# Mutational analysis of a minibinder against an anti-sigma factor antagonist

The target was an anti-sigma factor antagonist from Fluviicola.

Target sequence: MSTRFEITKSSNFVLVKISGRIISDEGLSDALDQIEKSVSADLKAVLCDCSKLEYCNSTGLNFFVRILTRARKTGLDCVLVNLQPTVKKLFEISKLNEIFSCFNSTEEVEAKFNKEK

Starting binder sequence: SPEEDALNKAYRKMRRLLQKILRLKAEHPGMSPKEILDELEDEIEEVDKSFLEVLGDYEDPGFIKRLALSVASADPEEVKLLRRAFMGEPLQ

Predicted complex (target, then binder):
Amino acid sequence: MSTRFEITKSSNFVLVKISGRIISDEGLSDALDQIEKSVSADLKAVLCDCSKLEYCNSTGLNFFVRILTRARKTGLDCVLVNLQPTVKKLFEISKLNEIFSCFNSTEEVEAKFNKEK
Amino acid sequence: SPEEDALNKAYRKMRRLLQKILRLKAEHPGMSPKEILDELEDEIEEVDKSFLEVLGDYEDPGFIKRLALSVASADPEEVKLLRRAFMGEPLQ
Repeated sequence: MSTRFEITKSSNFVLVKISGRIISDEGLSDALDQIEKSVSADLKAVLCDCSKLEYCNSTGLNFFVRILTRARKTGLDCVLVNLQPTVKKLFEISKLNEIFSCFNSTEEVEAKFNKEK
Repeated sequence: SPEEDALNKAYRKMRRLLQKILRLKAEHPGMSPKEILDELEDEIEEVDKSFLEVLGDYEDPGFIKRLALSVASADPEEVKLLRRAFMGEPLQ
């Protein structure tokens, strides 16, 4: 029962790969600090790859809201990709899918941000 | 920071609101979603204001009302997901 975060930087994105289950505060503050250190104004978004995220509860939803607000403070968007069915349903019934841009693939995200050039 | 504190406070208010909706649904299964929202009207407005202040770029000031309606209208399977996420019910 653990969450793993892999945070890397590309030309357009801070990529946050999330694995496991987010059900407690363990590791979230460190992940947020690492994300904040990786953002810069020349990027387009923080991209959360949720393909290995099996579950999140209200603590996990708060974590995503905290990522969003930190990204917006630097002018970046926050996008989520590859939500698994259970987590996707939770976003839908909690209406968080209206605050976040949710995509089915990284390619869709790249297409969106290339159009905005 | 003051901005992070405000975000956490707004989120906790939202979580408590959702918990109240879920309790009303369980304790009063005959209440319609409209009746639930009417019962909680003042709290819904308060939470909505808190979220607008924090998010800044919030395009629709009725976000919390739409969220409250969605939860109040949730079917039994959706209620199970919501209770696990917001009421601390254990995963299998």

Nothing was assayed, and all structures and effects on binding were a model's predictions.

1. The first mutant of the starting template combined L to A at position 55 (helix 2) with F to I at position 86 (helix 4), and was predicted to be strongly deleterious. F86 had packed against target S58 and L61, while L55 had grazed target T69 and I99. The mutant could not be placed reliably, perhaps because both hydrophobic side chains had shrunk.

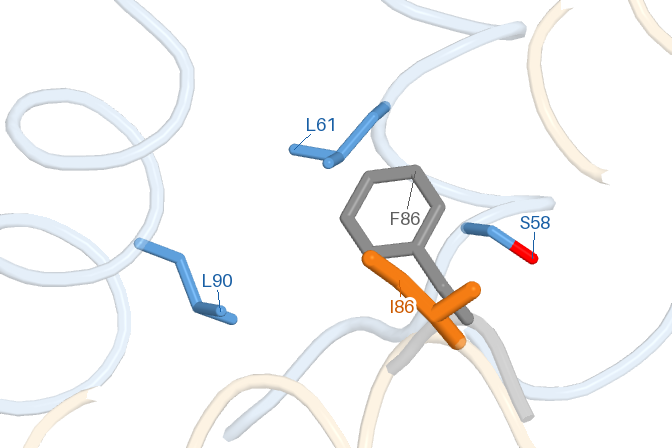
F to I at position 86 near target S58, L61 and L90, with the old side chain gray, the new one orange and target residues blue. In every panel, a dashed line is a polar contact in that particular model; only those that persist from model to model count as bonds in the text.

2. R to H at position 15 (helix 1) with S to F at position 70 (helix 3) was far inferior by the score. R15 had only brushed target S58, whereas S70 had hydrogen-bonded to the backbone of target I93. Phenylalanine cannot make that bond, but without a dependable pose the cause remained uncertain.

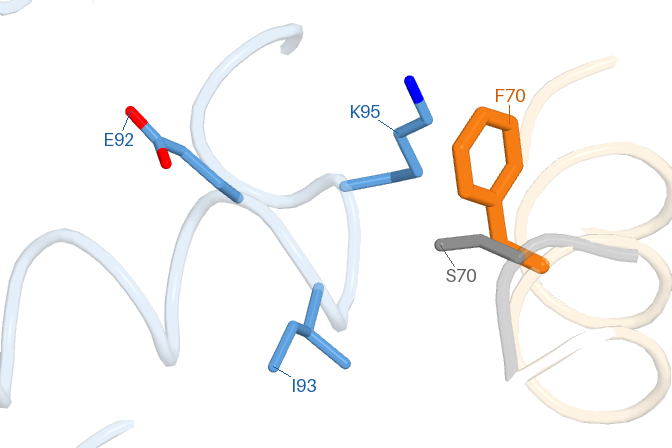
S to F at position 70, beside target E92, I93 and K95.

3. R to W at position 15 with L to V at position 82 (helix 4) was predicted to be deleterious. W15 rested against target S58, and V82 still reached target I93. However, binder L7 and Y11 lost their packing on target V65 and L61, respectively, suggesting a disturbance of helix 1.

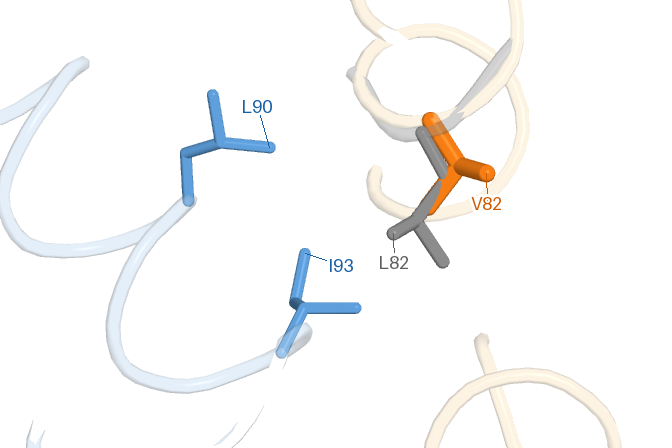
L to V at position 82, beside target L90 and I93.

4. E to Q at position 4 (helix 1) with S to I at position 70 scored as far inferior. The mutations removed the charge that had paired with target R66 and R70 and the hydroxyl that had bonded to target I93. Either loss could have mattered, and no trustworthy pose emerged.

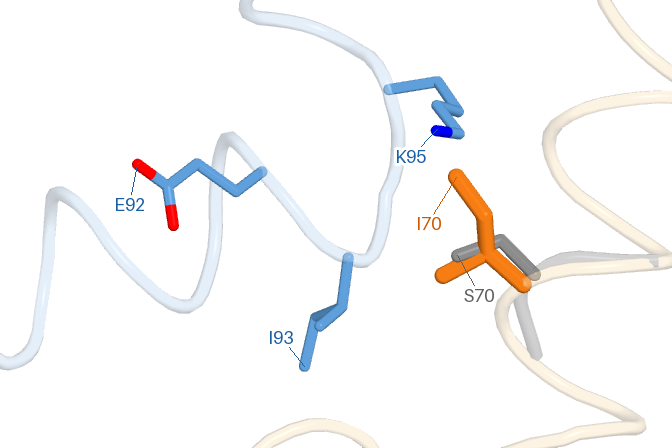
S to I at position 70, overlaid on the template's pose near target E92, I93 and K95.

5. R to K at position 15 with L to F at position 55 was predicted to be beneficial. Both old side chains had made only glancing contact. K15 now hydrogen-bonded to target S58, and the larger F55 packed against target V65 and T69. Binder E59 also gained a salt bridge to target R72 and packing on I99. This mutant became the template.

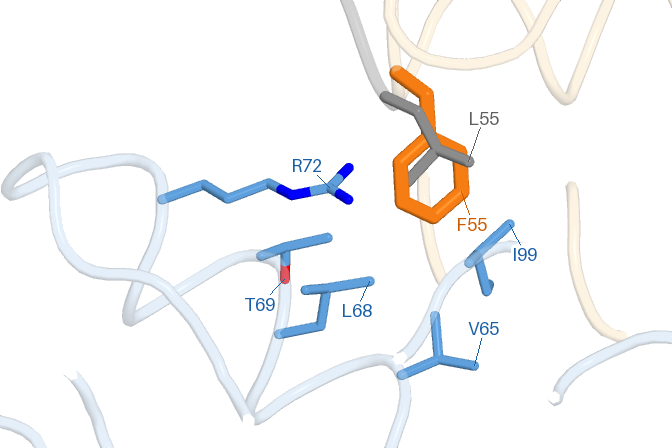
L to F at position 55, among target V65, L68, T69, R72 and I99.

6. Y to R at loop position 58 with A to E at position 85 (helix 4) was predicted to be highly deleterious. Y58 had hydrogen-bonded to target R72, and A85 had nestled against target N57 and L90 while its backbone bonded to target S58. No reliable complex was obtained. Arginine may have repelled R72, or glutamate may have crowded the close backbone approach.

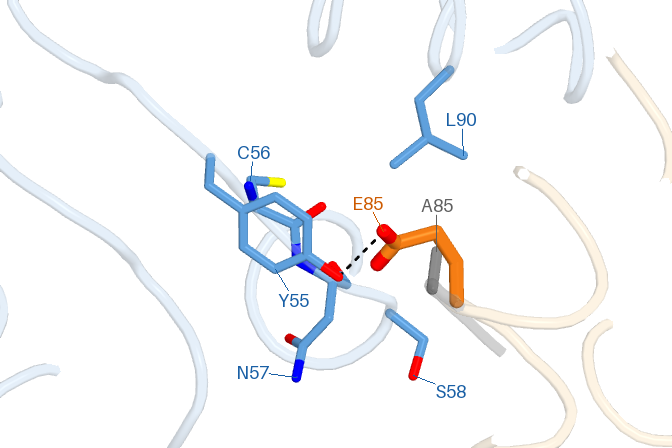
A to E at position 85, near target Y55, N57, S58 and L90.

7. Y to W at position 11 (helix 1) with L to V at position 67 (helix 3) was far superior by the score. W11 kept the tyrosine's packing on target L61 and N62 and reached V65, though it lacked the contacts with S58. V67, like leucine, lay against target S94 and K95, and binder E59 lost its salt bridge. The broader indole may have covered the hydrophobic surface better, but the mutations were not tested separately. Both were carried forward.

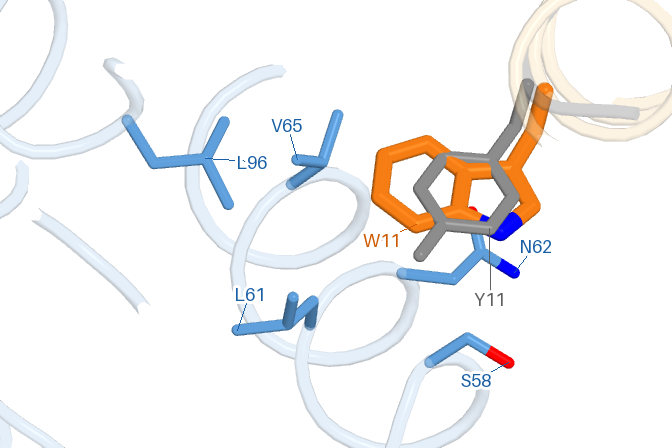
Y to W at position 11, among target S58, L61, N62 and V65.

8. F back to L at position 55 with E to V at loop position 59 was predicted to be beneficial. L55 retained target V65 but not T69. V59 packed against target I99, plausibly a better match than glutamate, which had no persistent contact in the template. Binder N8 and W11 gained hydrogen bonds to target N62 and the S58 backbone, respectively, and binder Y58 reached target L68, although K15 lost its hydrogen bond. This mutant became the template.

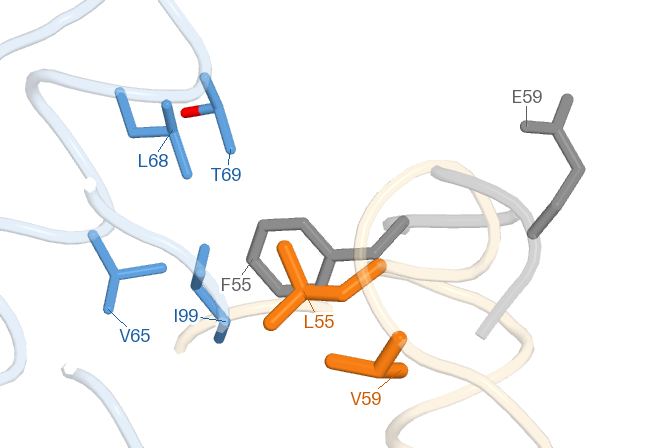
F to L at position 55 and E to V at position 59, near target V65, L68, T69 and I99.

9. W to K at position 11 with L to A at loop position 91 was predicted to be strongly deleterious. K11 gave up target L61 and the bond to S58, and brought a positive charge near target R66, which lost its salt bridge to binder E4. A91 lacked leucine's contact with target Y55. Repulsion and lost packing may both have contributed.

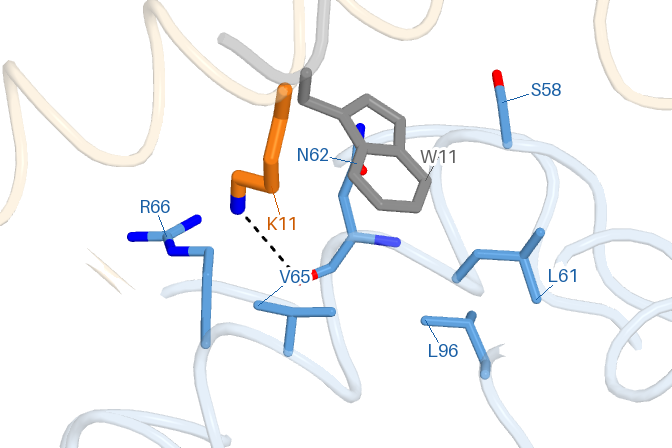
W to K at position 11, near target S58, L61, N62 and R66.

10. S to N at position 1 with L to I at position 7 (helix 1) scored as neutral and was not kept. The terminal residue had no lasting target contact in either form. I7 touched target T69 in place of V65 and R66, apparently an even exchange.

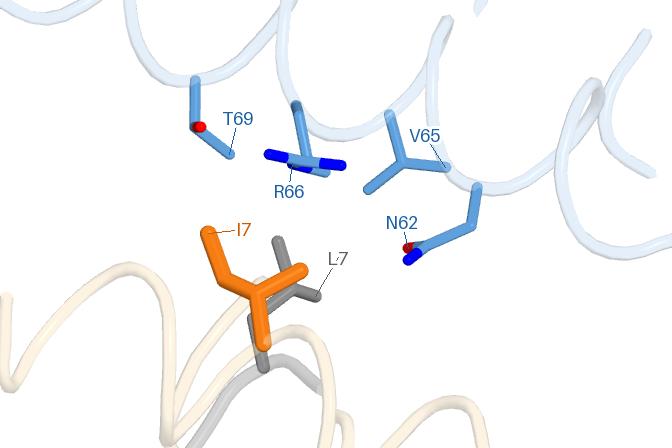
L to I at position 7, beside target V65, R66 and T69.

11. V to I at position 67 with S to D at position 70 was inferior by the score. I67 preserved the packing on target S94 and K95. D70 traded the bond to the target I93 backbone for a salt bridge with K95, while binder R66 came near that same lysine and binder V59 and F63 lost target I99. The new ion pair seemingly did not repay these costs.

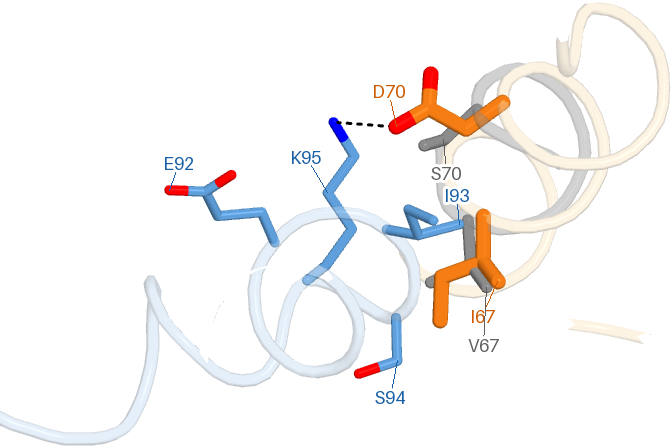
V to I at position 67 and S to D at position 70, near target I93, S94 and K95.

12. V to I at position 67 with R to A at position 84 (helix 4) was predicted to be neutral, leaving the template unchanged. I67 kept valine's partners, while A84 lost most of arginine's contact with target Y55, which therefore seemed dispensable. The tolerance of I67 here pointed toward D70 as the previous mutant's liability.

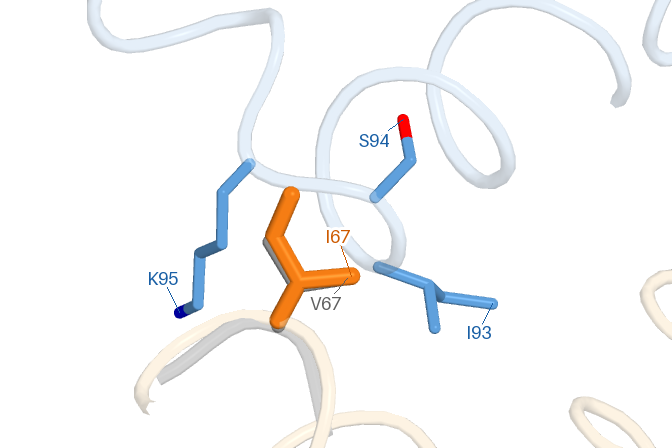
V to I at position 67, beside target I93, S94 and K95.

13. Y to L at position 58 with S to I at position 70 was predicted to be deleterious. L58 held target L68 and R72 but no longer reached I99. I70 packed against target I93 and K95 without serine's hydrogen bond. Either the shorter reach or the missing hydroxyl could have been responsible.

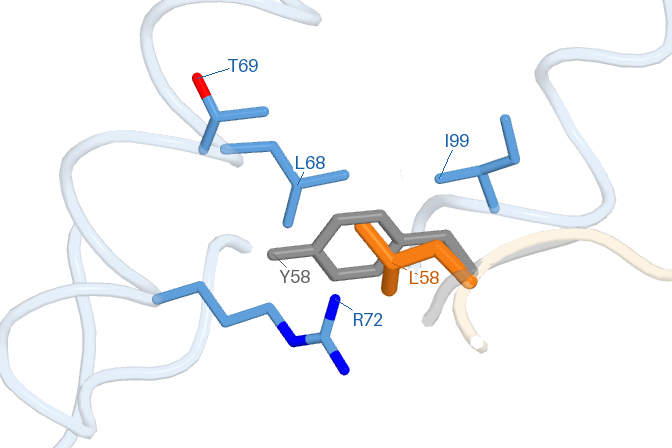
Y to L at position 58, among target L68, T69, R72 and I99.

14. V to Y at position 71 (helix 3) with L to N at position 81 (helix 4) was far inferior by the score. Where valine had skimmed target I93, Y71 hydrogen-bonded to target S94. However, N81 abandoned leucine's packing on target T86, K89 and L90, and binder N8, W11 and A85 lost hydrogen bonds. Removing a hydrophobic anchor or adding a bulky ring may have shifted the binder.

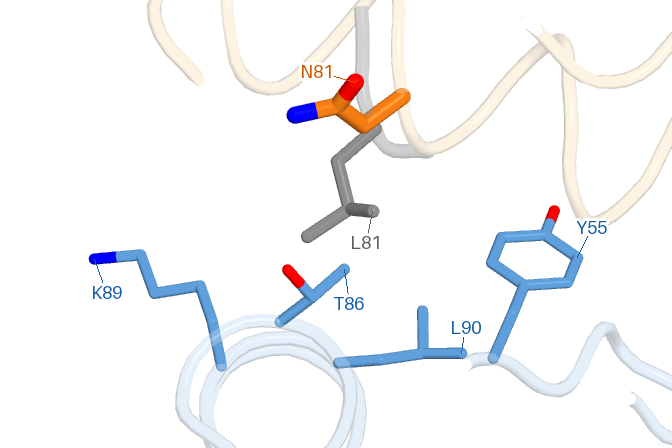
L to N at position 81, near target T86, K89 and L90.

15. F to W at position 63 (helix 3) with V to I at position 67 was predicted to be neutral. W63 kept target K95 and I99, adding packing on L96 and a bond to the K95 backbone, and I67 matched valine's contacts. Binder V59 lost target I99, possibly offsetting the gains. The template was retained.

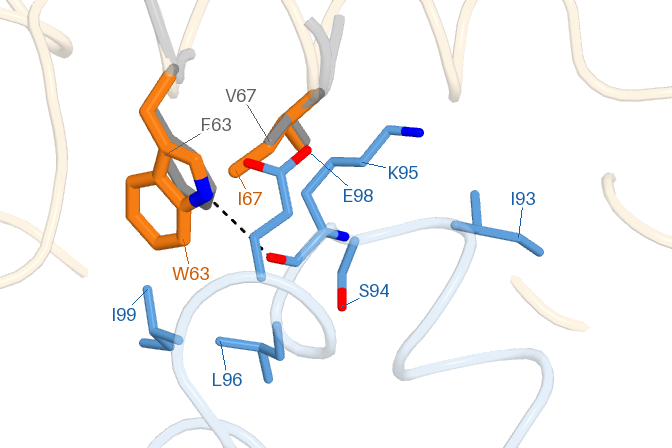
F to W at position 63 and V to I at position 67, near target S94, K95, L96 and I99.

16. E to D at position 4 with R to A at position 84 scored as neutral and was not adopted. The shorter acid still paired with target R66 and R70, suggesting that charge mattered more than length. A84 again made only faint contact with target Y55.

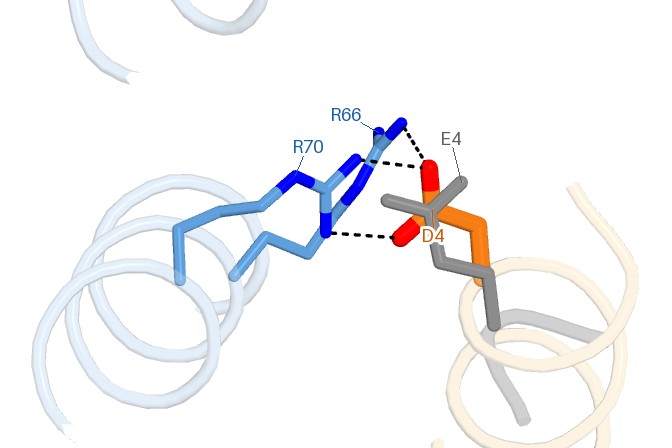
E to D at position 4, beside target R66 and R70.

17. L to M at position 55 with F to M at position 63 was inferior by the score. M55 still met target V65 and M63 still met target K95, but both M63 and binder V59 lost target I99. A flexible chain probably covered this patch less well than an aromatic ring.

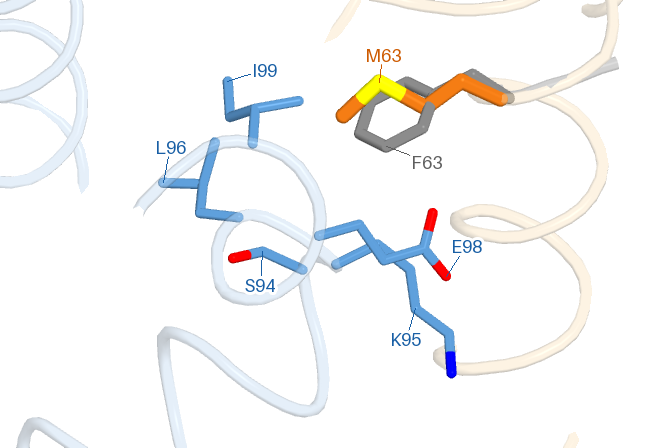
F to M at position 63, near target K95, L96 and I99.

Mutant 8 was the best design overall and far superior to the start by the score, with a confidently predicted interface. It carried Y to W at position 11, R to K at position 15, E to V at position 59 and L to V at position 67.

Final binder sequence: SPEEDALNKAWRKMKRLLQKILRLKAEHPGMSPKEILDELEDEIEEVDKSFLEVLGDYVDPGFIKRVALSVASADPEEVKLLRRAFMGEPLQ

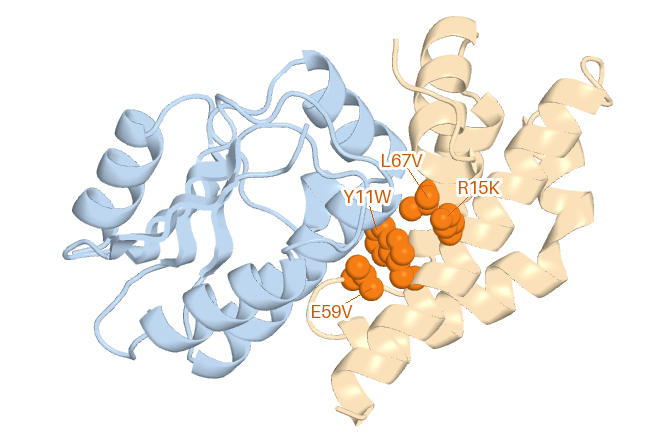
The final complex, with the target pale blue, the binder pale orange and side chains that differ from the start as orange spheres.

Against this target, the predictions favored aromatic residues at binder position 11 (tryptophan, on target L61 and N62), position 58 (tyrosine, on L68, R72 and I99) and position 63 (phenylalanine or tryptophan, on K95 and I99). They also favored valine at 59, valine or isoleucine at 67, an acid at 4 facing target R66 and R70, and serine at 70 to bond with the target I93 backbone. On helix 4, the preferred set was hydrophobic L81 and F86 around a small A85, whose backbone met target S58.

Because mutations came in pairs, these preferences remained inferences. Disfavored mutants included those that replaced binder S70, put positive charge near target R66 or R72, put polar side chains at binder position 81 or 85, or removed an aromatic ring from the interface.